# Changing a minibinder against dihydrolipoamide dehydrogenase

The starting design is a 70-residue minibinder whose third strand pairs with a strand of its target, dihydrolipoamide dehydrogenase. Side chains from its second and third strands rest against a target helix, while its own helices reach the target's N-terminus and nearby surface. The structures and binding outcomes here are computed predictions rather than measurements, so experiments may give different results.

Target: MQPYPFHFARQGVEYTIGKFPFAANSRAKCNNDTDGLVKVLADKHTDRLLGAHLIGPAAGELINEAALAMEYGASCEDVARVCHAHPTCSEAFREANLAAYFGKPINF

Starting design: GLIDVTVRYIRDSSGRVRLVILRFVDLKTGEEAYYIDLAEYFEPPTEEFIEAAKSYVLREFFREVDRALQ

Predicted structure:
Amino acid sequence: MQPYPFHFARQGVEYTIGKFPFAANSRAKCNNDTDGLVKVLADKHTDRLLGAHLIGPAAGELINEAALAMEYGASCEDVARVCHAHPTCSEAFREANLAAYFGKPINF
Amino acid sequence: GLIDVTVRYIRDSSGRVRLVILRFVDLKTGEEAYYIDLAEYFEPPTEEFIEAAKSYVLREFFREVDRALQ
């Protein structure tokens, strides 16, 4: 079975993945609602945010942040540079973007 | 299990689809997953595409979450 759609839709596109579990997110811990994951996919060469897959607390709210970022052509670095209020579930989205960004060669 | 999928298209002022958002709901547990992708890489989703997406969510993403919690 081919991985869904992200992989189908982007056959031939090189990408990196960043992930952050809600178990590590302070707001999710406070709310005792720690099941879930944020996964983002970034173009390997440009860092452009290509997609996001979310399960967990506030996923329906966080998808709107992803949509806004993608509509304006944001990179994972763009998202990671924005201060996200603490403690919020949105910090998990920022962390996933940071992880994808650092998955790229830094010394180029 | 049974997965319900809702597809939402986000369009620009010319009507061209820019983003596709999929919402998956596991009908047994009520657990939700969201996917958003740039639309430039595929035609509007077909029924076959949606069924492949349901299969992926059931087999991969929910299980990936379980593994991340271990």
């Amino acid at each position: 079975m081919q991985p869904y759609p992200f992989h189908f839709a982007r056959q031939g596109v090189e990408y990196t993945i960043g992930k952050f579990p809600f178990a590590a997110n302070s707001r999710a811990k406070c709310n005792n609602d720690t099941d879930g994951l944020v996964k983002v996919l970034a173009d390997k060469h440009t860092d452009r945010l290509l997609g996001a897959h979310l399960i967990g607390p506030a996923a329906g709210e966080l998808i709107n942040e992803a949509a806004l970022a993608m509509e304006y052509g944001a990179s994972c670095e763009d998202v990671a540079r924005v201060c996200h209020a603490h403690p919020t579930c949105s910090e998990a989205f920022r962390e996933a973007n940071l992880a994808a960004y650092f998955g790229k060669p830094i010394n180029f | 299990g049974l997965i319900d999928v809702t597809v939402r298209y986000i369009r620009d002022s010319s009507g061209r689809v820019r983003l596709v958002i999929l919402r998956f709901v596991d009908l047994k547990t009520g657990e939700e997953a969201y996917y958003i992708d740039l639309a430039e890489y595929f035609e509007p989703p077909t029924e076959e595409f949606i069924e492949a997406a349901k299969s992926y969510v059931l087999r991969e993403f929910f299980r990936e979450v379980d593994r991340a919690l271990q």

Each candidate changes the best binder so far, called the reference, and is compared with it.

1. What does Phe24Arg do? Phe24, on the binder's second strand, has no steady contact with the target. The change is expected to hurt, and the model finds no reliable binding pose. Lost contacts cannot explain this, though the phenylalanine may support the binder's own fold.

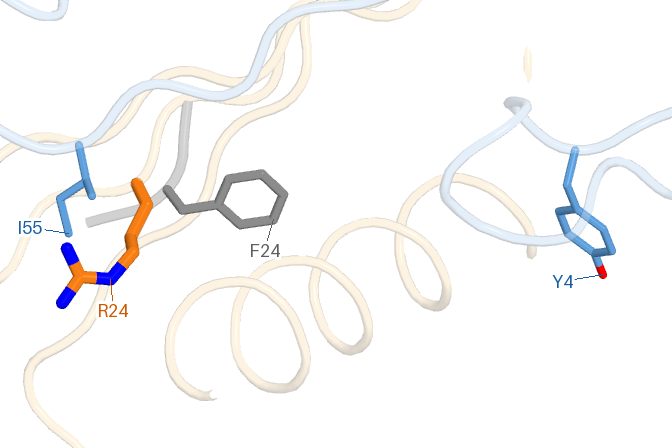
Phe24Arg near the target's Tyr4 and Ile55, with the old side chain gray, the new one orange and target residues blue. Each close-up shows one of several predicted models, with close polar atoms joined by dashes; the text counts only contacts that most of the models share.

2. How do Ile21Val and Glu64Asp fare together? Ile21 grazes the target's Ile63, and Glu64, in the second helix, forms salt bridges with the target's Lys19 and Lys39. Predicted binding is about the same. Val21 still grazes Ile63, while the shorter Asp64 loses both bridges, suggesting that they contribute little.

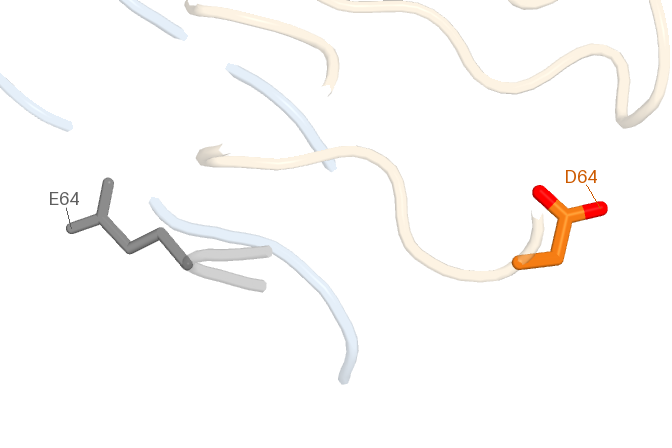
Glu64Asp, with the old binder overlaid on the new pose and no target residue close enough to draw.

3. What about Tyr34Arg with Tyr41Phe? Tyr34 shares a backbone hydrogen bond with the target's Leu54 and lies against its Ala59, Gly60 and Ile63. Tyr41, in a loop, touches the target's Val13. The pair is expected to hurt, leaving the pose uncertain. A charge on the nonpolar patch under position 34 is a plausible cause, but neither change is tested alone.

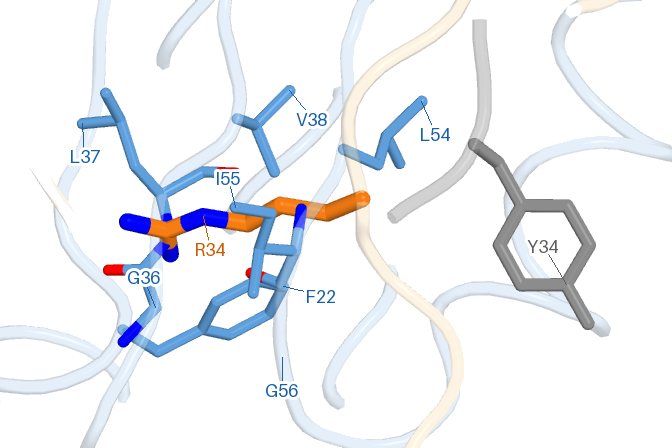
Tyr34Arg overlaid on the earlier pose, near target residues including Leu54, Ile55 and Gly56.

4. What happens with Leu19Lys? Leu19, on the second strand, rests on Ala67 and Met70 of the target helix. Lysine is expected to hurt, and no dependable pose emerges. Its charge probably suits this greasy surface poorly, even with the target's Glu71 nearby.

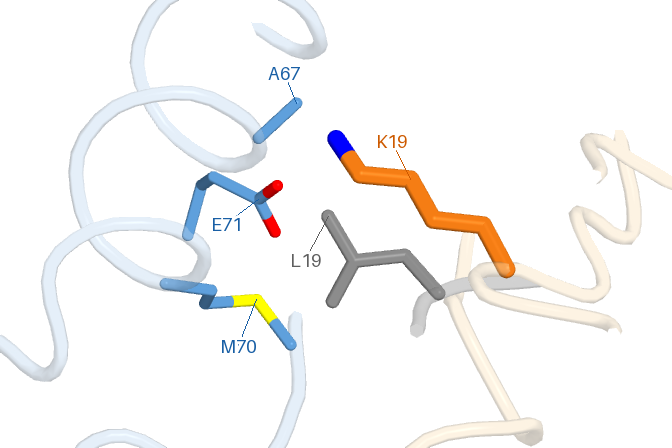
Leu19Lys overlaid on the earlier pose, beside the target's Ala67, Met70 and Glu71.

5. How does Tyr35Ser compare? Tyr35 sits in the pairing strand and contacts the target's Tyr4 and His53. This change is expected to hurt badly, and the binder cannot be placed with confidence. Serine is probably too small to cover His53, and it favors strands less than tyrosine does.

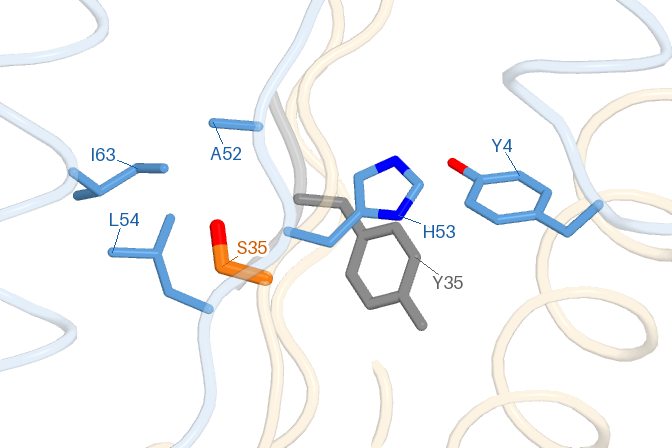
Tyr35Ser overlaid on the earlier pose, near the target's Tyr4, Ala52 and His53.

6. What does Leu19Arg do? The leucine being replaced is again the one against the target's Ala67 and Met70. Arginine is expected to hurt a great deal, with no trustworthy pose. Taken with lysine, this suggests that the spot resists positive charge.

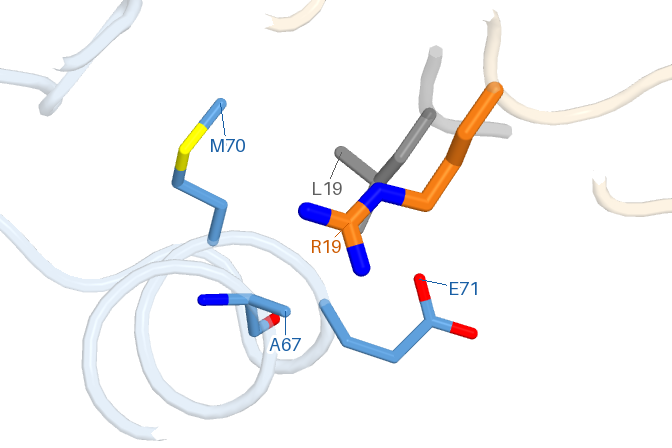
Leu19Arg overlaid on the earlier pose, beside the target's Ala67, Met70 and Glu71.

7. What comes of Ile10Leu with Phe62Leu? Ile10, on the first strand, only brushes the target's Ala67, while Phe62, in the second helix, leans on the target's Ile55. The pair is expected to make little difference. Neither leucine holds a steady contact, and the binder's Tyr35 leaves the target's Tyr4, so these contacts appear dispensable.

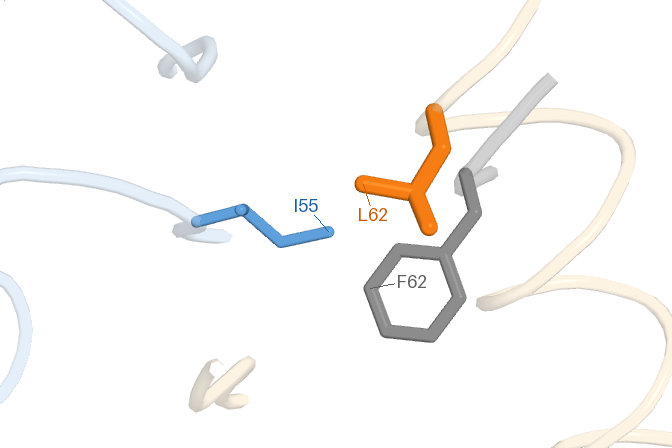
Phe62Leu beside the target's Ile55.

8. And Glu32Ile with Phe61Leu? Glu32 lightly touches the target's Leu54, Ile55 and Gly56, and Phe61 covers its His53 and Ile55. Predicted binding hardly moves. Both new residues keep the old contacts, so leucine seems able to do the ring's nonpolar job at position 61.

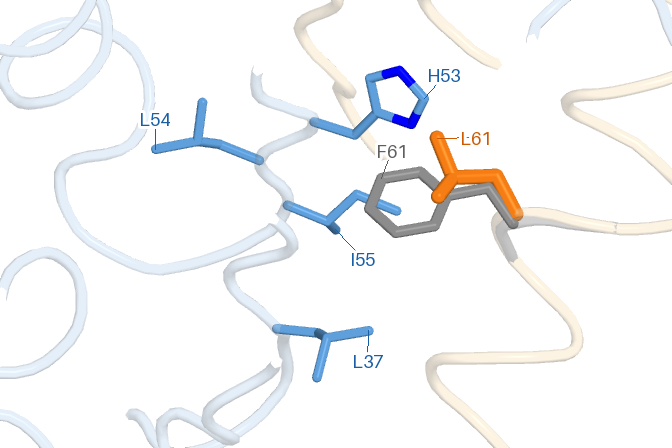
Phe61Leu among the target's Leu37, His53, Leu54 and Ile55.

9. How do Tyr34Phe and Leu38Arg fare? Tyr34 lies on the target's Ala59, Gly60 and Ile63. Leu38 bonds to the backbone of the target's Leu50 and nestles against that residue and Met70. The expected effect is roughly neutral. Phe34 keeps the same contacts, so the hydroxyl seems unnecessary. Arg38 preserves leucine's contacts and adds hydrogen bonds to the backbone of the target's Leu49 and Met70, perhaps offsetting repulsion from the target's Arg48.

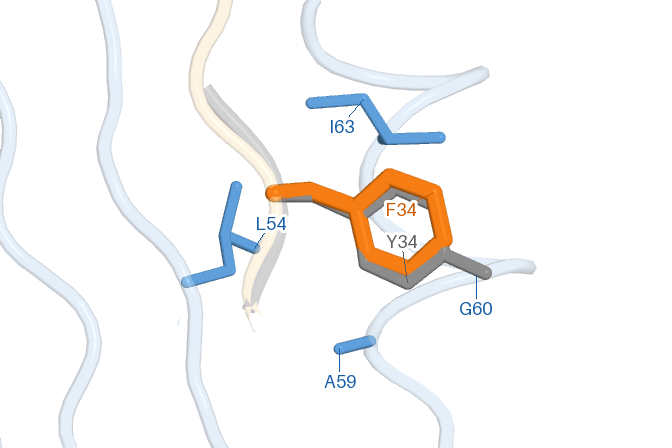
Tyr34Phe beside the target's Leu54, Ala59, Gly60 and Ile63.

10. What happens with Leu19Tyr and Tyr35Met? Leu19 contacts the target's Ala67 and Met70, and Tyr35 its Tyr4 and His53. Together the changes are expected to help, and this candidate becomes the reference. Tyr19 now lies against Ala67 and Glu71, Met35 stays on His53, and the binder's Tyr56 picks up the target's Pro5. Both replacements are large and uncharged, which may suit these surfaces, but their contributions cannot be separated.

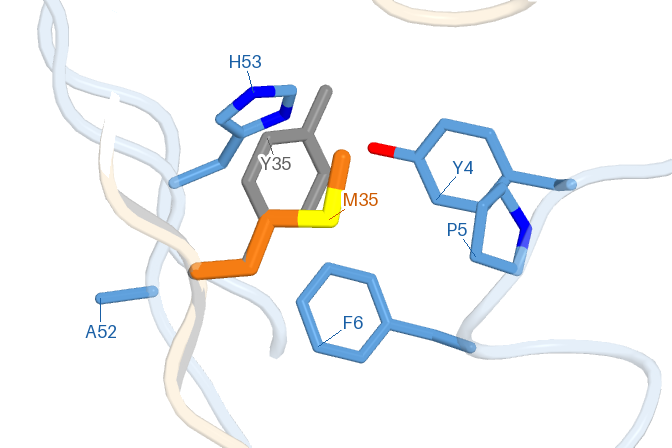
Tyr35Met near the target's Tyr4, Pro5, Phe6, Ala52 and His53.

11. What does Glu31Ala do? In the new reference, Glu31 on the third strand presses against the target's Ile55. Alanine is expected to hurt. It makes no steady contact, and the binder's Phe49 and Tyr56 both lose the target's Pro5. Glutamate's carbon chain probably provides packing that a methyl group cannot.

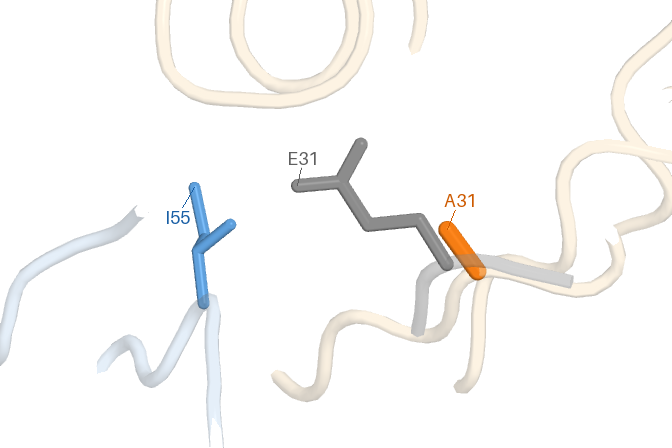
Glu31Ala beside the target's Ile55.

12. What about Glu40Leu with Ala53Val? Glu40, in a loop, forms a salt bridge with the target's Arg48, and Ala53, in the first helix, just reaches the target's Pro5. The pair is expected to hurt severely, and no convincing pose remains. Leucine cannot form the bridge and valine is less comfortable in a helix, so either could be responsible.

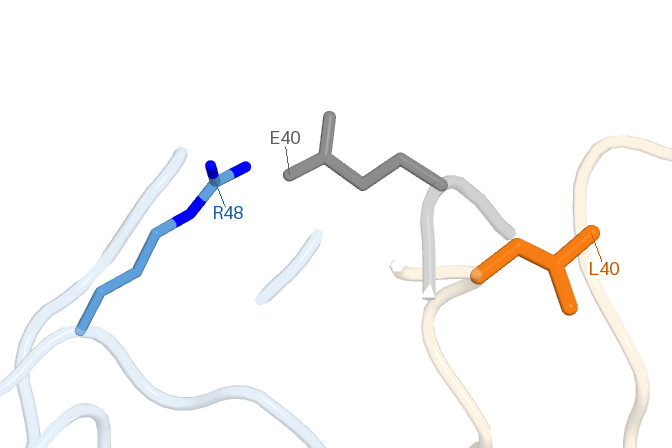
Glu40Leu overlaid on the earlier pose, beside the target's Arg48.

13. How does Tyr41Asp compare? Tyr41 now shares a backbone hydrogen bond with the target's Arg10 and touches its Val13 and Leu50. Binding is expected to stay much the same. Asp41 only skims the target's Gln11, but the binder's Asp37 and Phe42 gain contacts with the target's His7, which may compensate.

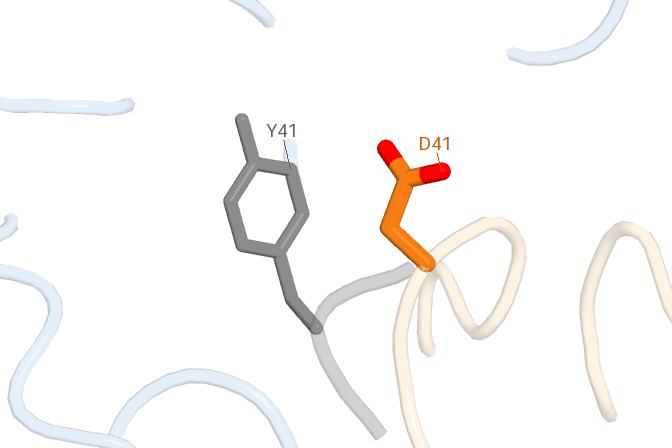
Tyr41Asp, with the old binder overlaid on the new pose and no target residue close enough to draw.

14. What comes of Glu40Lys? This reverses the charge of the residue that pairs with the target's Arg48. It is expected to hurt sharply, and the model cannot settle on a pose. Replacing attraction with repulsion is the likely reason.

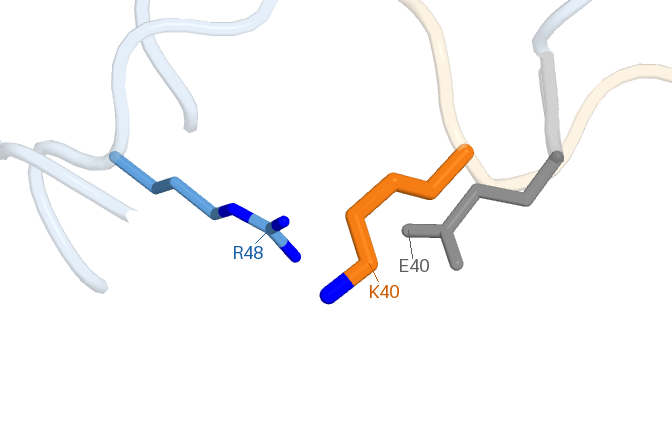
Glu40Lys overlaid on the earlier pose, beside the target's Arg48.

15. What does Val57Arg do? Val57 sits in the loop between the binder's helices, with no steady target contact. The change is expected to help greatly, and it is carried into the reference. Arg57 has no steady contact either, but the pose shifts. The binder's Phe42, Phe49 and Leu58 gain the target's Tyr15, Phe6 and Ile55, respectively, while the bridge from the binder's Glu40 to the target's Arg48 disappears. The benefit seems indirect, and the contacts do not show how arginine brings it about.

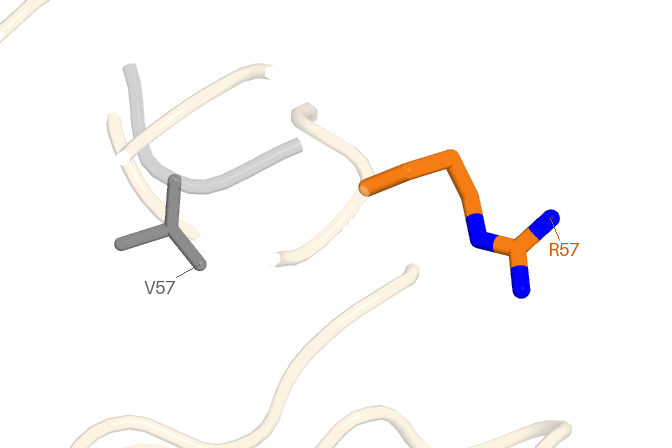
Val57Arg, with the old binder overlaid on the new pose and no target residue close enough to draw.

16. How does Leu58His fare? Leu58, in the second helix, rests on the target's Ile55. Histidine is expected to hurt. It still touches Ile55, but the binder's Glu32 loses its backbone hydrogen bond with the target's Gly56. A polar ring is probably a poorer partner for isoleucine.

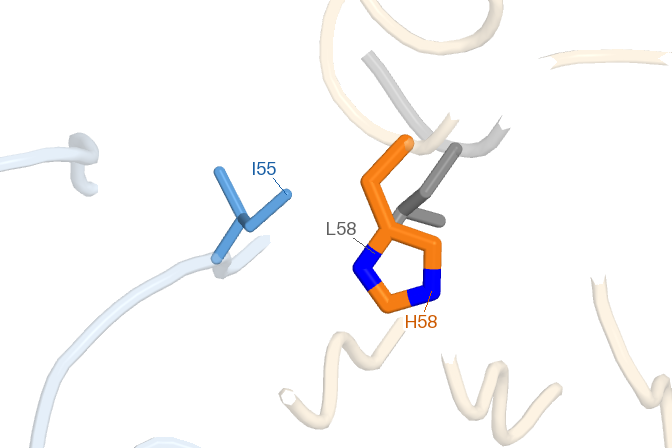
Leu58His beside the target's Ile55.

The best design is candidate 15, carrying Leu19Tyr, Tyr35Met and Val57Arg. It is predicted to bind far better than the starting design, with a confidently modelled interface.

Final design: GLIDVTVRYIRDSSGRVRYVILRFVDLKTGEEAYMIDLAEYFEPPTEEFIEAAKSYRLREFFREVDRALQ

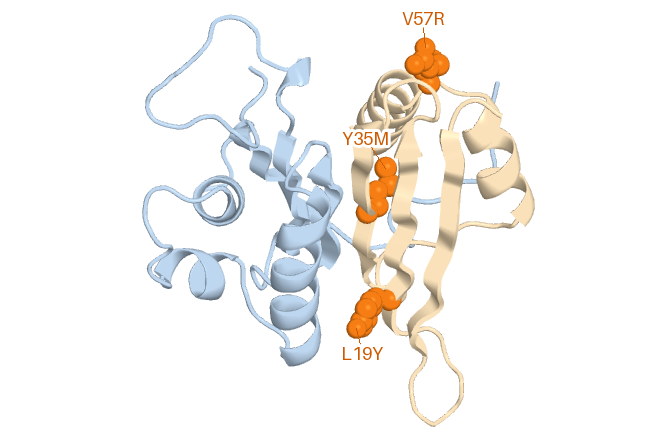
The whole final complex, with the target pale blue, the binder pale orange and side chains that differ from the start as orange spheres.

The predictions favor a binder that pairs its backbone with the target's strand, through binder positions 32, 34, 36 and 38 against the target's Gly56, Leu54, Ala52 and Leu50. Large, uncharged side chains suit the surrounding surface: an aromatic ring at 34, methionine or tyrosine at 35 over the target's His53, and tyrosine or leucine at 19 against the target helix. The binder's Ile36, never varied, also packs against that helix, while position 38 accepts leucine or, alongside Tyr34Phe, arginine.

Around the target's Ile55, the model prefers leucine to histidine at binder position 58 and glutamate to alanine at 31. It also favors arginine at 57, whose shifted pose brings the binder's Phe42 and Phe49 onto target aromatic residues. The predictions argue against positive charge at 19, serine at 35 and arginine at 24. They also disfavor lysine at 40, at least in the pose where that position faces the target's Arg48.